# Recognizing a mixed helical surface on a nucleotidyltransferase

A surface that places greasy side chains beside charges and exposed backbone poses a problem of compromise. A binder must cover the nonpolar groups without stranding the polar ones, because a polar group stripped of water needs a new partner. The site examined here, on a nucleotidyltransferase from Acetobacteraceae, is of this kind.

Target sequence: MRGAFRFQDYLIHMRDAQADAVSFIGTMSREEFLQDRRTQQAVVMSLIIIGEAASKIINAWPEIKHTYPDIPWGAMRGMRNRIAHGYFAVDYGMVWDTVRDALPALGQQLDLLLKEIQRP

Starting binder, 77 residues: SREEYLRRIRELLEEIVAEGELPEEEAEELYETFAEVIESPTSAAVAMARQLIVAAGVSEEFKERLLRFLDEIVAEQ

In silico complex, binder last:
Amino acid sequence: MRGAFRFQDYLIHMRDAQADAVSFIGTMSREEFLQDRRTQQAVVMSLIIIGEAASKIINAWPEIKHTYPDIPWGAMRGMRNRIAHGYFAVDYGMVWDTVRDALPALGQQLDLLLKEIQRP
Amino acid sequence: SREEYLRRIRELLEEIVAEGELPEEEAEELYETFAEVIESPTSAAVAMARQLIVAAGVSEEFKERLLRFLDEIVAEQ
Repeated sequence: MRGAFRFQDYLIHMRDAQADAVSFIGTMSREEFLQDRRTQQAVVMSLIIIGEAASKIINAWPEIKHTYPDIPWGAMRGMRNRIAHGYFAVDYGMVWDTVRDALPALGQQLDLLLKEIQRP
Repeated sequence: SREEYLRRIRELLEEIVAEGELPEEEAEELYETFAEVIESPTSAAVAMARQLIVAAGVSEEFKERLLRFLDEIVAEQ
């Protein structure tokens, strides 16, 4: 991968997927989510996209963890790995908790980073 | 100190791997996750660390030890 356009593209994809996951749940209760297979699959795909983008960023810019330490780059990659590796007997309660407890703050941190790299 | 926290989590994860409860690859992922929290305990980082610990295929005893260590790191920040 080459250049700042690639970094910004991965970051935008990550932010979009983060927003999608939050939006897909919307006003659902936890119980509604645990019984809604379509939403479960859409949210899981969003988490996979987030983790893949994080993996690409880490691989291309290993110093990112020191430059922007407020974003949990490795944890996002780790979450994708847990989902993708045949762990789909995976607790959808865990998926719910990730979206509810982690993604809103992640979105704020991603917005700050996007503003930083887009400044002249 | 940060160096002390990093040493303690490495020792705990090495113990879990030695007990055969966690693959080395997954232990490295958890180490990385804890290192991120130790460096910057944002609510996103802490929440993701908790979920990765819960998802780990280790005994409840080891999960409790990992979660307690996570809470200790956060409380001292």

Every structure and verdict here reflects a computed view of the interface, and none is a laboratory measurement. Each candidate is built from, and compared with, the best design so far, called the reference. Residues discussed with numbers from 26 to 55 belong to the binder, and those from 65 upward belong to the target.

## The charged edge and the helix beside it

The first candidate is E26K/E29F/L52F. On the binder's second helix, E26 and E29 form salt bridges with target R82, and E29 hydrogen-bonds to N81. On the third helix, L52 rests against A75, G78 and M79. Predicted affinity falls sharply, and no reliable pose emerges. Removing both acidic partners of R82 while bringing a lysine near it is a plausible cause, though the phenylalanines may also contribute.

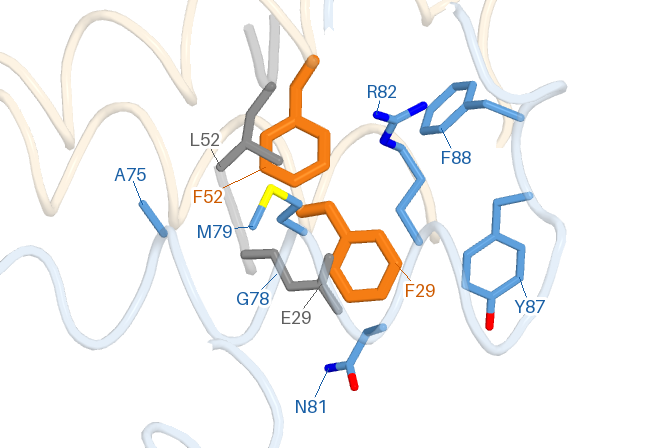
L52F and E29F near target A75, G78, M79, N81 and R82, with old side chains gray, new ones orange and target residues blue. Throughout, dashed lines are the polar contacts of just the one model drawn; some don't hold up in repeat predictions, and the text doesn't count them.

E29R/A44L/Q51D alters the same glutamate, along with A44, which touches target A105, and Q51, which touches D97. The computed call is much worse, with no dependable placement of the binder. Arginine near R82 and aspartate near D97 could each repel, and leucine may crowd its site, but these effects cannot be separated.

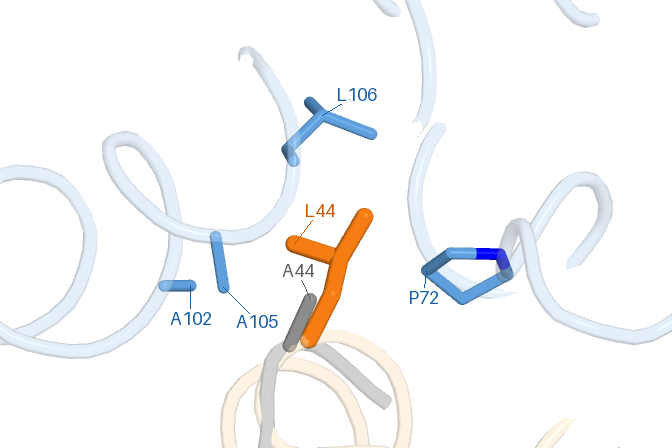
A44L laid onto the reference pose, with target P72, A102, A105 and L106.

A44M changes only the alanine lying against target A105. It is predicted to disfavor complex formation. Methionine reaches P72, A102, A105 and L106, yet binder T42 loses its hydrogen bond to the D70 backbone and A47 leaves A102. The longer side chain seems to gain its contacts at its neighbors' expense.

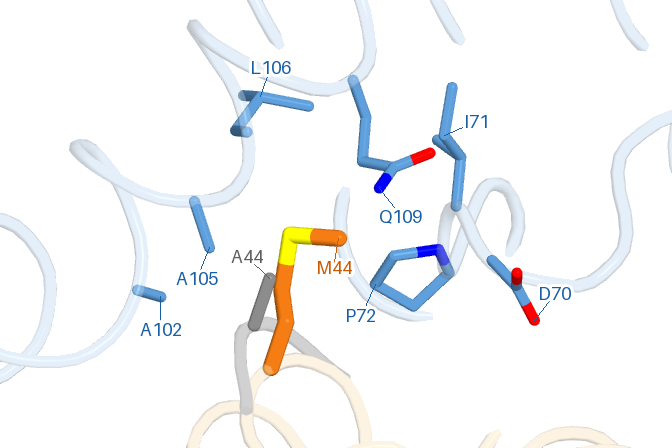
A44M among target D70, P72, A102, A105 and L106.

## The central groove and its walls

E36L/S43H/M48V spans both contacting helices. Binder E36 lies against target P72 and G74 and hydrogen-bonds to the backbone of W73, G74 and A75. S43 grazes D101 and A105, while M48 contacts A75 and M76. The predicted effect on binding is strongly negative, and the complex is left ill-defined. Leucine cannot reproduce the glutamate's hydrogen bonds, which makes it one suspect among three.

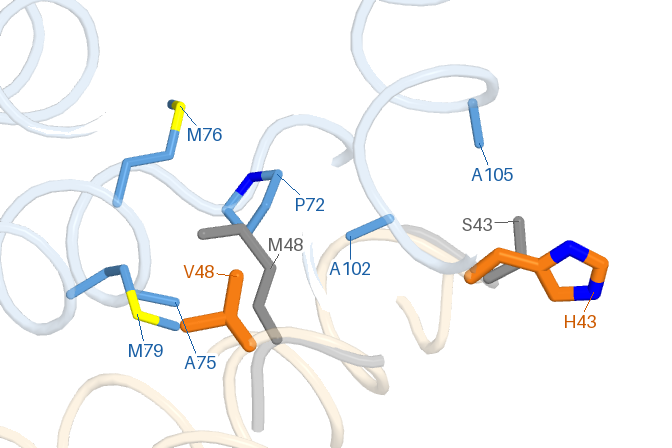
M48V and S43H laid onto the reference pose, with target P72, A75, M76, A102 and A105.

A47G removes the methyl group that sits against target D101 and A102. Carrying it, the binder is predicted to bind far worse than the reference. Glycine only brushes A102, and binder E29 packs less against N81, although A44 now meets P72. The loss of a close-fitting methyl and glycine's low helix propensity probably both matter.

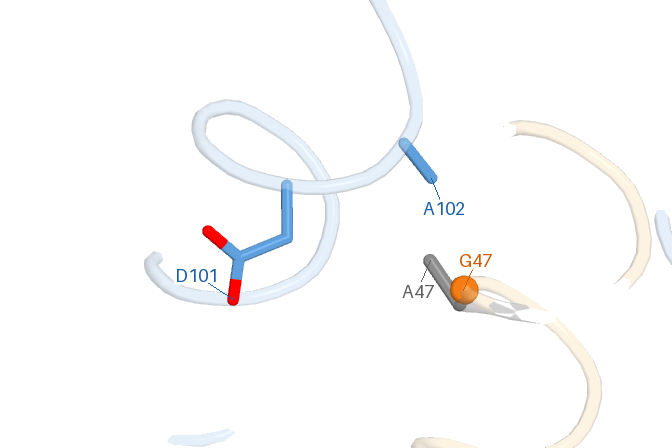
A47G opposite target D101 and A102.

L52Q places an amide where leucine covers target A75, G78 and M79. Modelled affinity drops steeply, and the binder has no trustworthy pose. Glutamine may be unable to satisfy its polar groups in the space that leucine fills.

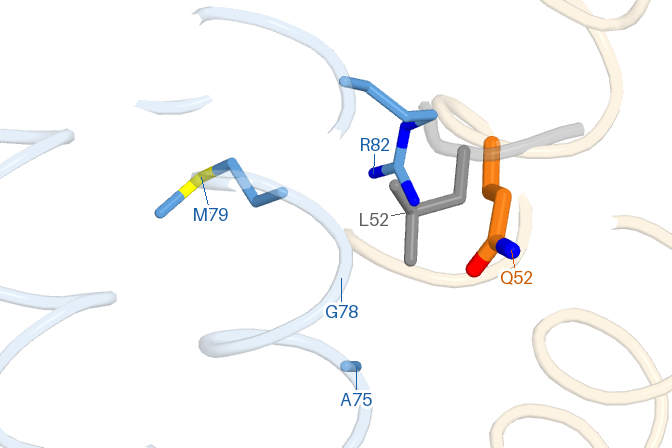
L52Q beside target A75, G78, M79 and R82.

L52N puts a shorter amide against the same target residues. The prediction again comes out much worse. Asparagine does hydrogen-bond to the backbone of A75 and M79, and binder T33 gains contact with A75 as E29 loses packing on N81. In these surroundings, the new bonds apparently fail to repay the lost nonpolar contact.

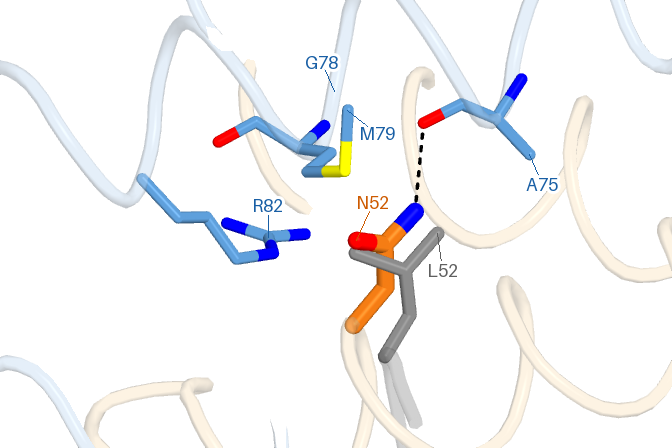
L52N with target A75, G78, M79 and R82.

M48F/Q51F/A55E remodels the third helix, where M48 touches target A75 and M76, Q51 touches D97, and A55 touches M94. The combination is predicted to favor complex formation and becomes the reference. F48 spreads across P72, A75, M76, M79, T98 and A102, while F51 meets M79, I83 and M94. Binder T33, A44 and V54 add contacts, though E29, S40 and T42 each give one up. Broader nonpolar burial plausibly outweighs these losses and E55's approach to the like-charged D91, but no single substitution can be credited.

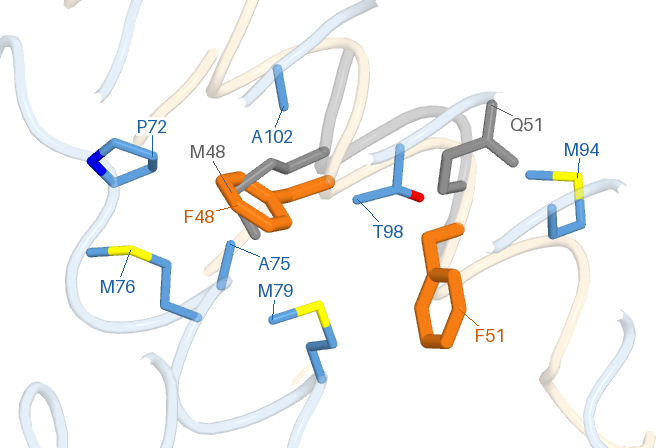
M48F and Q51F against target P72, A75, M76, M79, M94, T98 and A102.

A45I enlarges a third-helix alanine that touches target P72. Its computed effect on binding is strongly negative. Isoleucine keeps P72 and adds D70, and binder L52 picks up M79, so lost contacts do not explain the result. A branched side chain may simply fit poorly against this target loop.

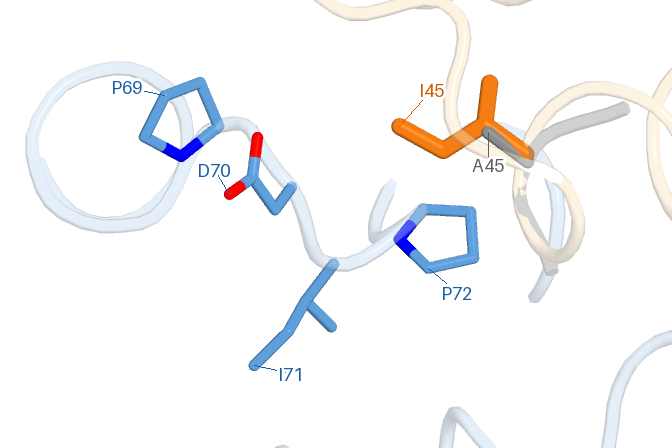
A45I next to target P69, D70, I71 and P72.

L52A trims the leucine, which in the current reference contacts target A75, G78 and R82. With it, the binder is expected to bind worse than the reference. Alanine makes no persistent contact with the target, although binder E29 regains packing on N81. It probably leaves a gap, offering neither leucine's bulk nor a polar group in exchange.

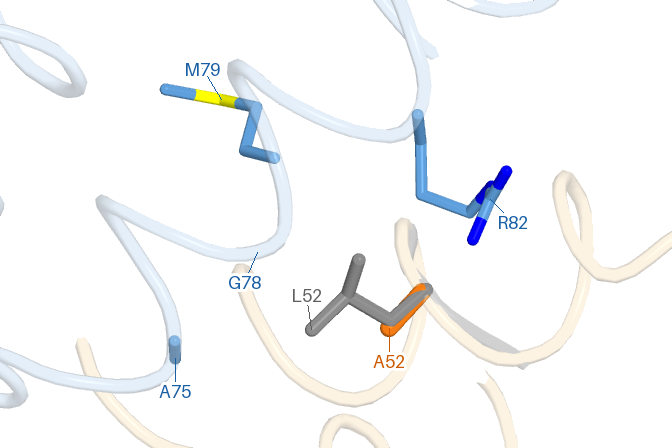
L52A facing target A75, G78, M79 and R82.

E36L/A44Y/F48Q replaces the glutamate bonded to the target's W73–A75 backbone, the alanine against P72 and A102, and the ring lying between P72, M79 and A102. Predicted affinity falls far below that of the reference, and no credible complex forms in the model. Lost hydrogen bonds, added bulk and an amide in a greasy groove could each be responsible.

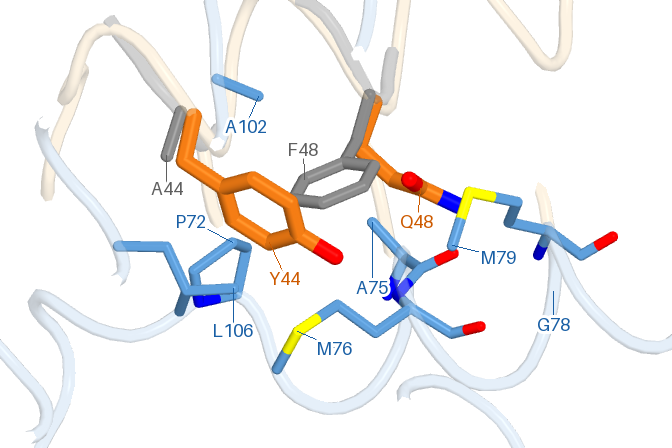
F48Q and A44Y laid onto the reference pose, with target P72, A75, M76, M79, A102 and L106.

E36V acts alone on the glutamate that contacts target P72 and G74 and bonds to the W73–A75 backbone. The modelled verdict is much worse. Valine merely skims P69. Binder E32 also loses G74 and its salt bridge to R77, and E29 loses its hydrogen bond to N81, while E55 gains R82. Backbone NH groups at the start of a helix welcome a carboxylate, so E36 probably caps the target helix and holds its own helix in register.

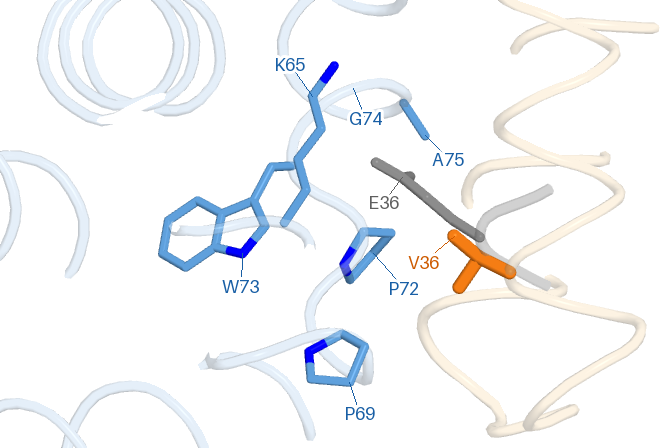
E36V near target K65, P69, P72, W73, G74 and A75.

S43R lengthens a third-helix serine that only grazes target D101, A102 and A105. It likely leaves complex formation about unaffected in the model, and is not kept. Arginine forms a salt bridge with D101, but an exposed ion pair often gains little once the costs of shedding water and fixing a flexible chain are paid.

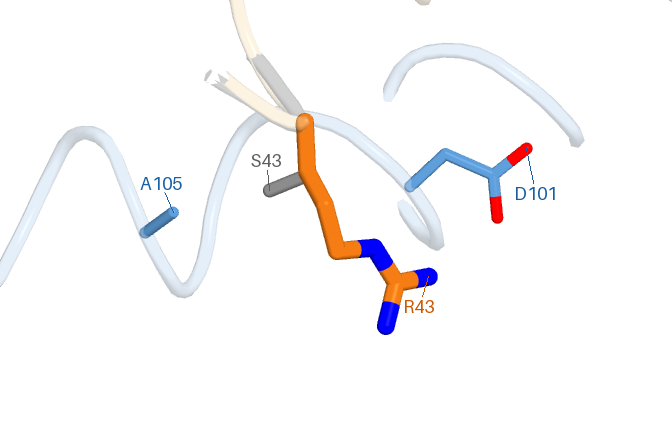
S43R with target D101 and A105.

F48R introduces a charge where the ring contacts target P72, A75, M76, M79, T98 and A102. The predicted effect on binding is severely negative, and no pose can be trusted. This largely nonpolar groove presumably cannot compensate for burying a guanidinium group.

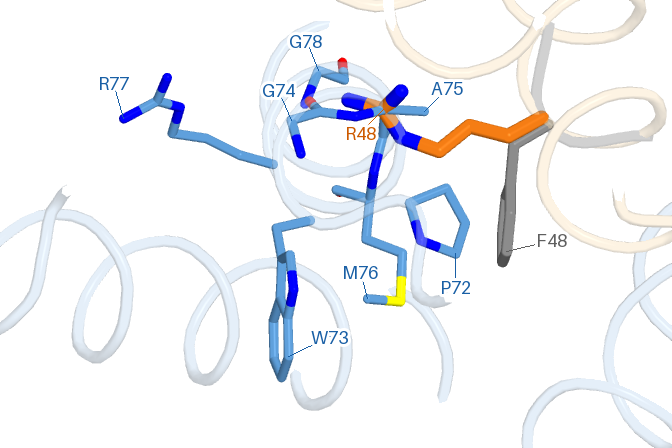
F48R laid onto the reference pose, with target residues P72 through G78.

A44Y/A45I/F51V enlarges the two alanines beside target P72 and shrinks the ring against M79, I83 and M94. So substituted, the binder is predicted to bind far worse than the reference. Y44 bonds to the D70 backbone and extends to A105, L106 and Q109, and I45 adds D70. However, V51 retains only M94, and binder A47 loses A102. Because A45I is strongly unfavorable alone, the shares of the other substitutions remain uncertain.

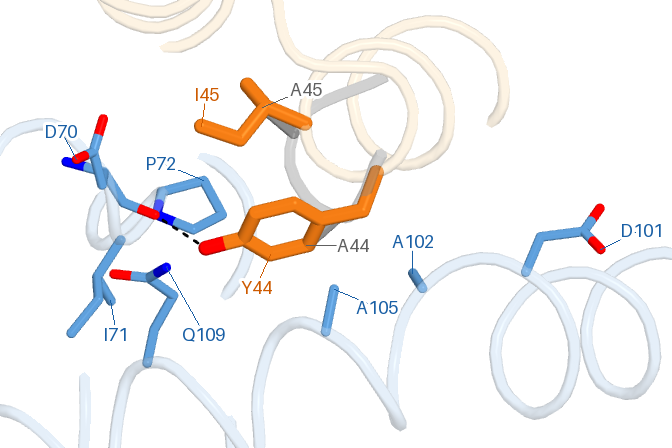
A44Y and A45I among target D70, P72, D101, A102, A105 and Q109.

## The surface around target R82

L52N is now made alongside F48, F51 and E55, replacing the leucine against target A75, G78 and R82. Predicted affinity rises, and this candidate becomes the reference. Asparagine again bonds to the backbone of A75 and M79, and here it also contacts G78. Binder F48 extends to L106, and E55 meets R82. The same substitution fared much worse in the starting design, so context matters. The neighboring rings may now supply enough nonpolar contact, and hold the helix suitably, for the hydrogen bonds to pay.

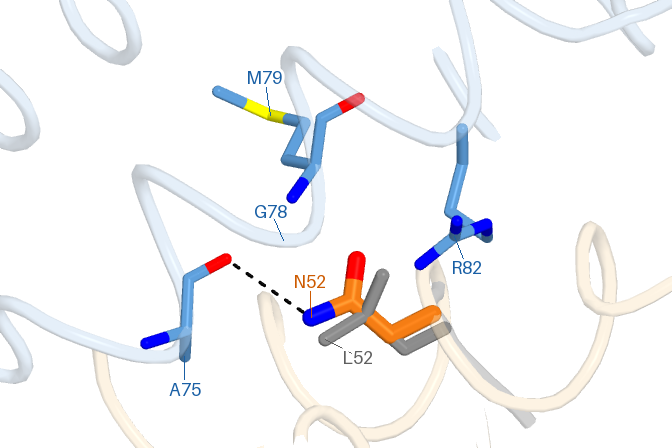
L52N beside target A75, G78, M79 and R82.

E55D shortens the third-helix glutamate that lies against target R82 and bonds to the backbone of D91, near that residue's negative charge. The computed call is worse. Position 55 keeps only a backbone hydrogen bond with R82, and binder N52 loses G78, although T42 gains D70. Since the charge is unchanged, reach is the likely difference.

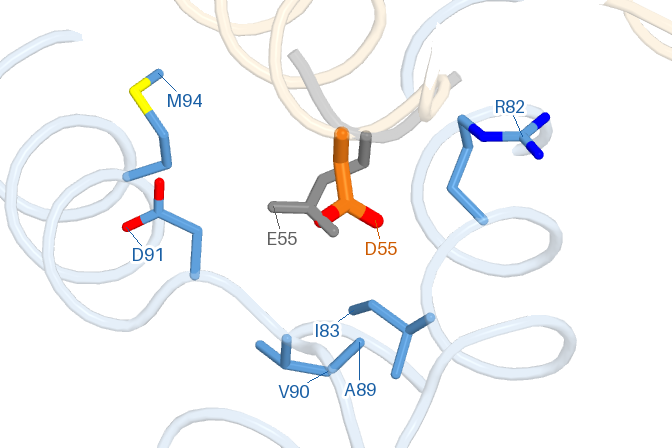
E55D near target R82, I83, V90, D91 and M94.

E26D shortens the second-helix glutamate that both packs against target R82 and pairs with its charge. It is predicted to leave complex formation essentially unaffected, so the reference stands. Aspartate gives up the packing but keeps the salt bridge, suggesting that charge matters more than length here.

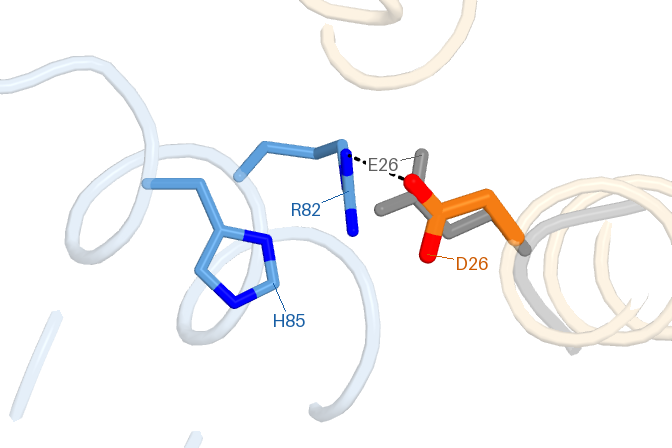
E26D with target R82 and H85.

## What the site asks of a binder

The best design overall carries M48F/Q51F/L52N/A55E. It is predicted to bind far better than the starting design, with a confidently modelled interface.

Final binder: SREEYLRRIRELLEEIVAEGELPEEEAEELYETFAEVIESPTSAAVAFARFNIVEAGVSEEFKERLLRFLDEIVAEQ

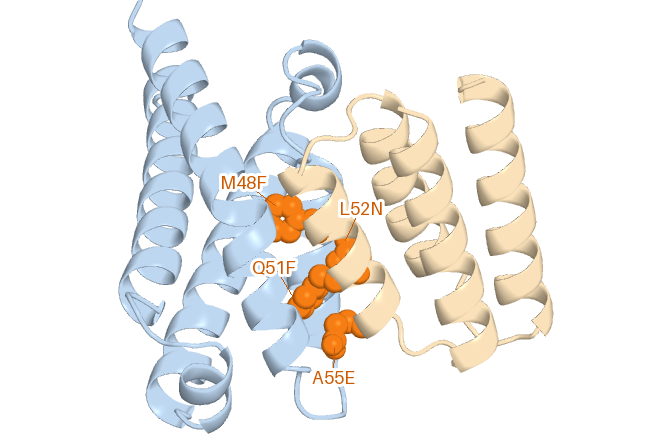
The final complex, with the target pale blue, the binder pale orange and the side chains that differ from the start as orange spheres.

The predictions favor a nonpolar center held by well-placed polar groups. At binder position 48, they favor phenylalanine in the groove formed by target P72, M76, M79, T98, A102 and L106, and strongly disfavor arginine. A second ring at 51 covers M79, I83 and M94, although its contribution is never isolated. Asparagine at 52 is favored for bonding to the target backbone, but only in the design that already has F48, F51 and E55.

Around this center, the models favor glutamate at 36 against the W73–A75 backbone, and glutamate over aspartate at 55. Either acid serves at 26 opposite R82. E29 and E32 supply further salt bridges, to R82 and to K65 and R77 respectively, though neither is tested alone. Alanine is favored at 44, 45 and 47, while 43 accepts arginine without evident gain.

The changes to avoid, on these predictions, are added bulk at 44 or 45, glycine at 47, a nonpolar residue at 36, buried charge at 48, and alanine or glutamine at 52.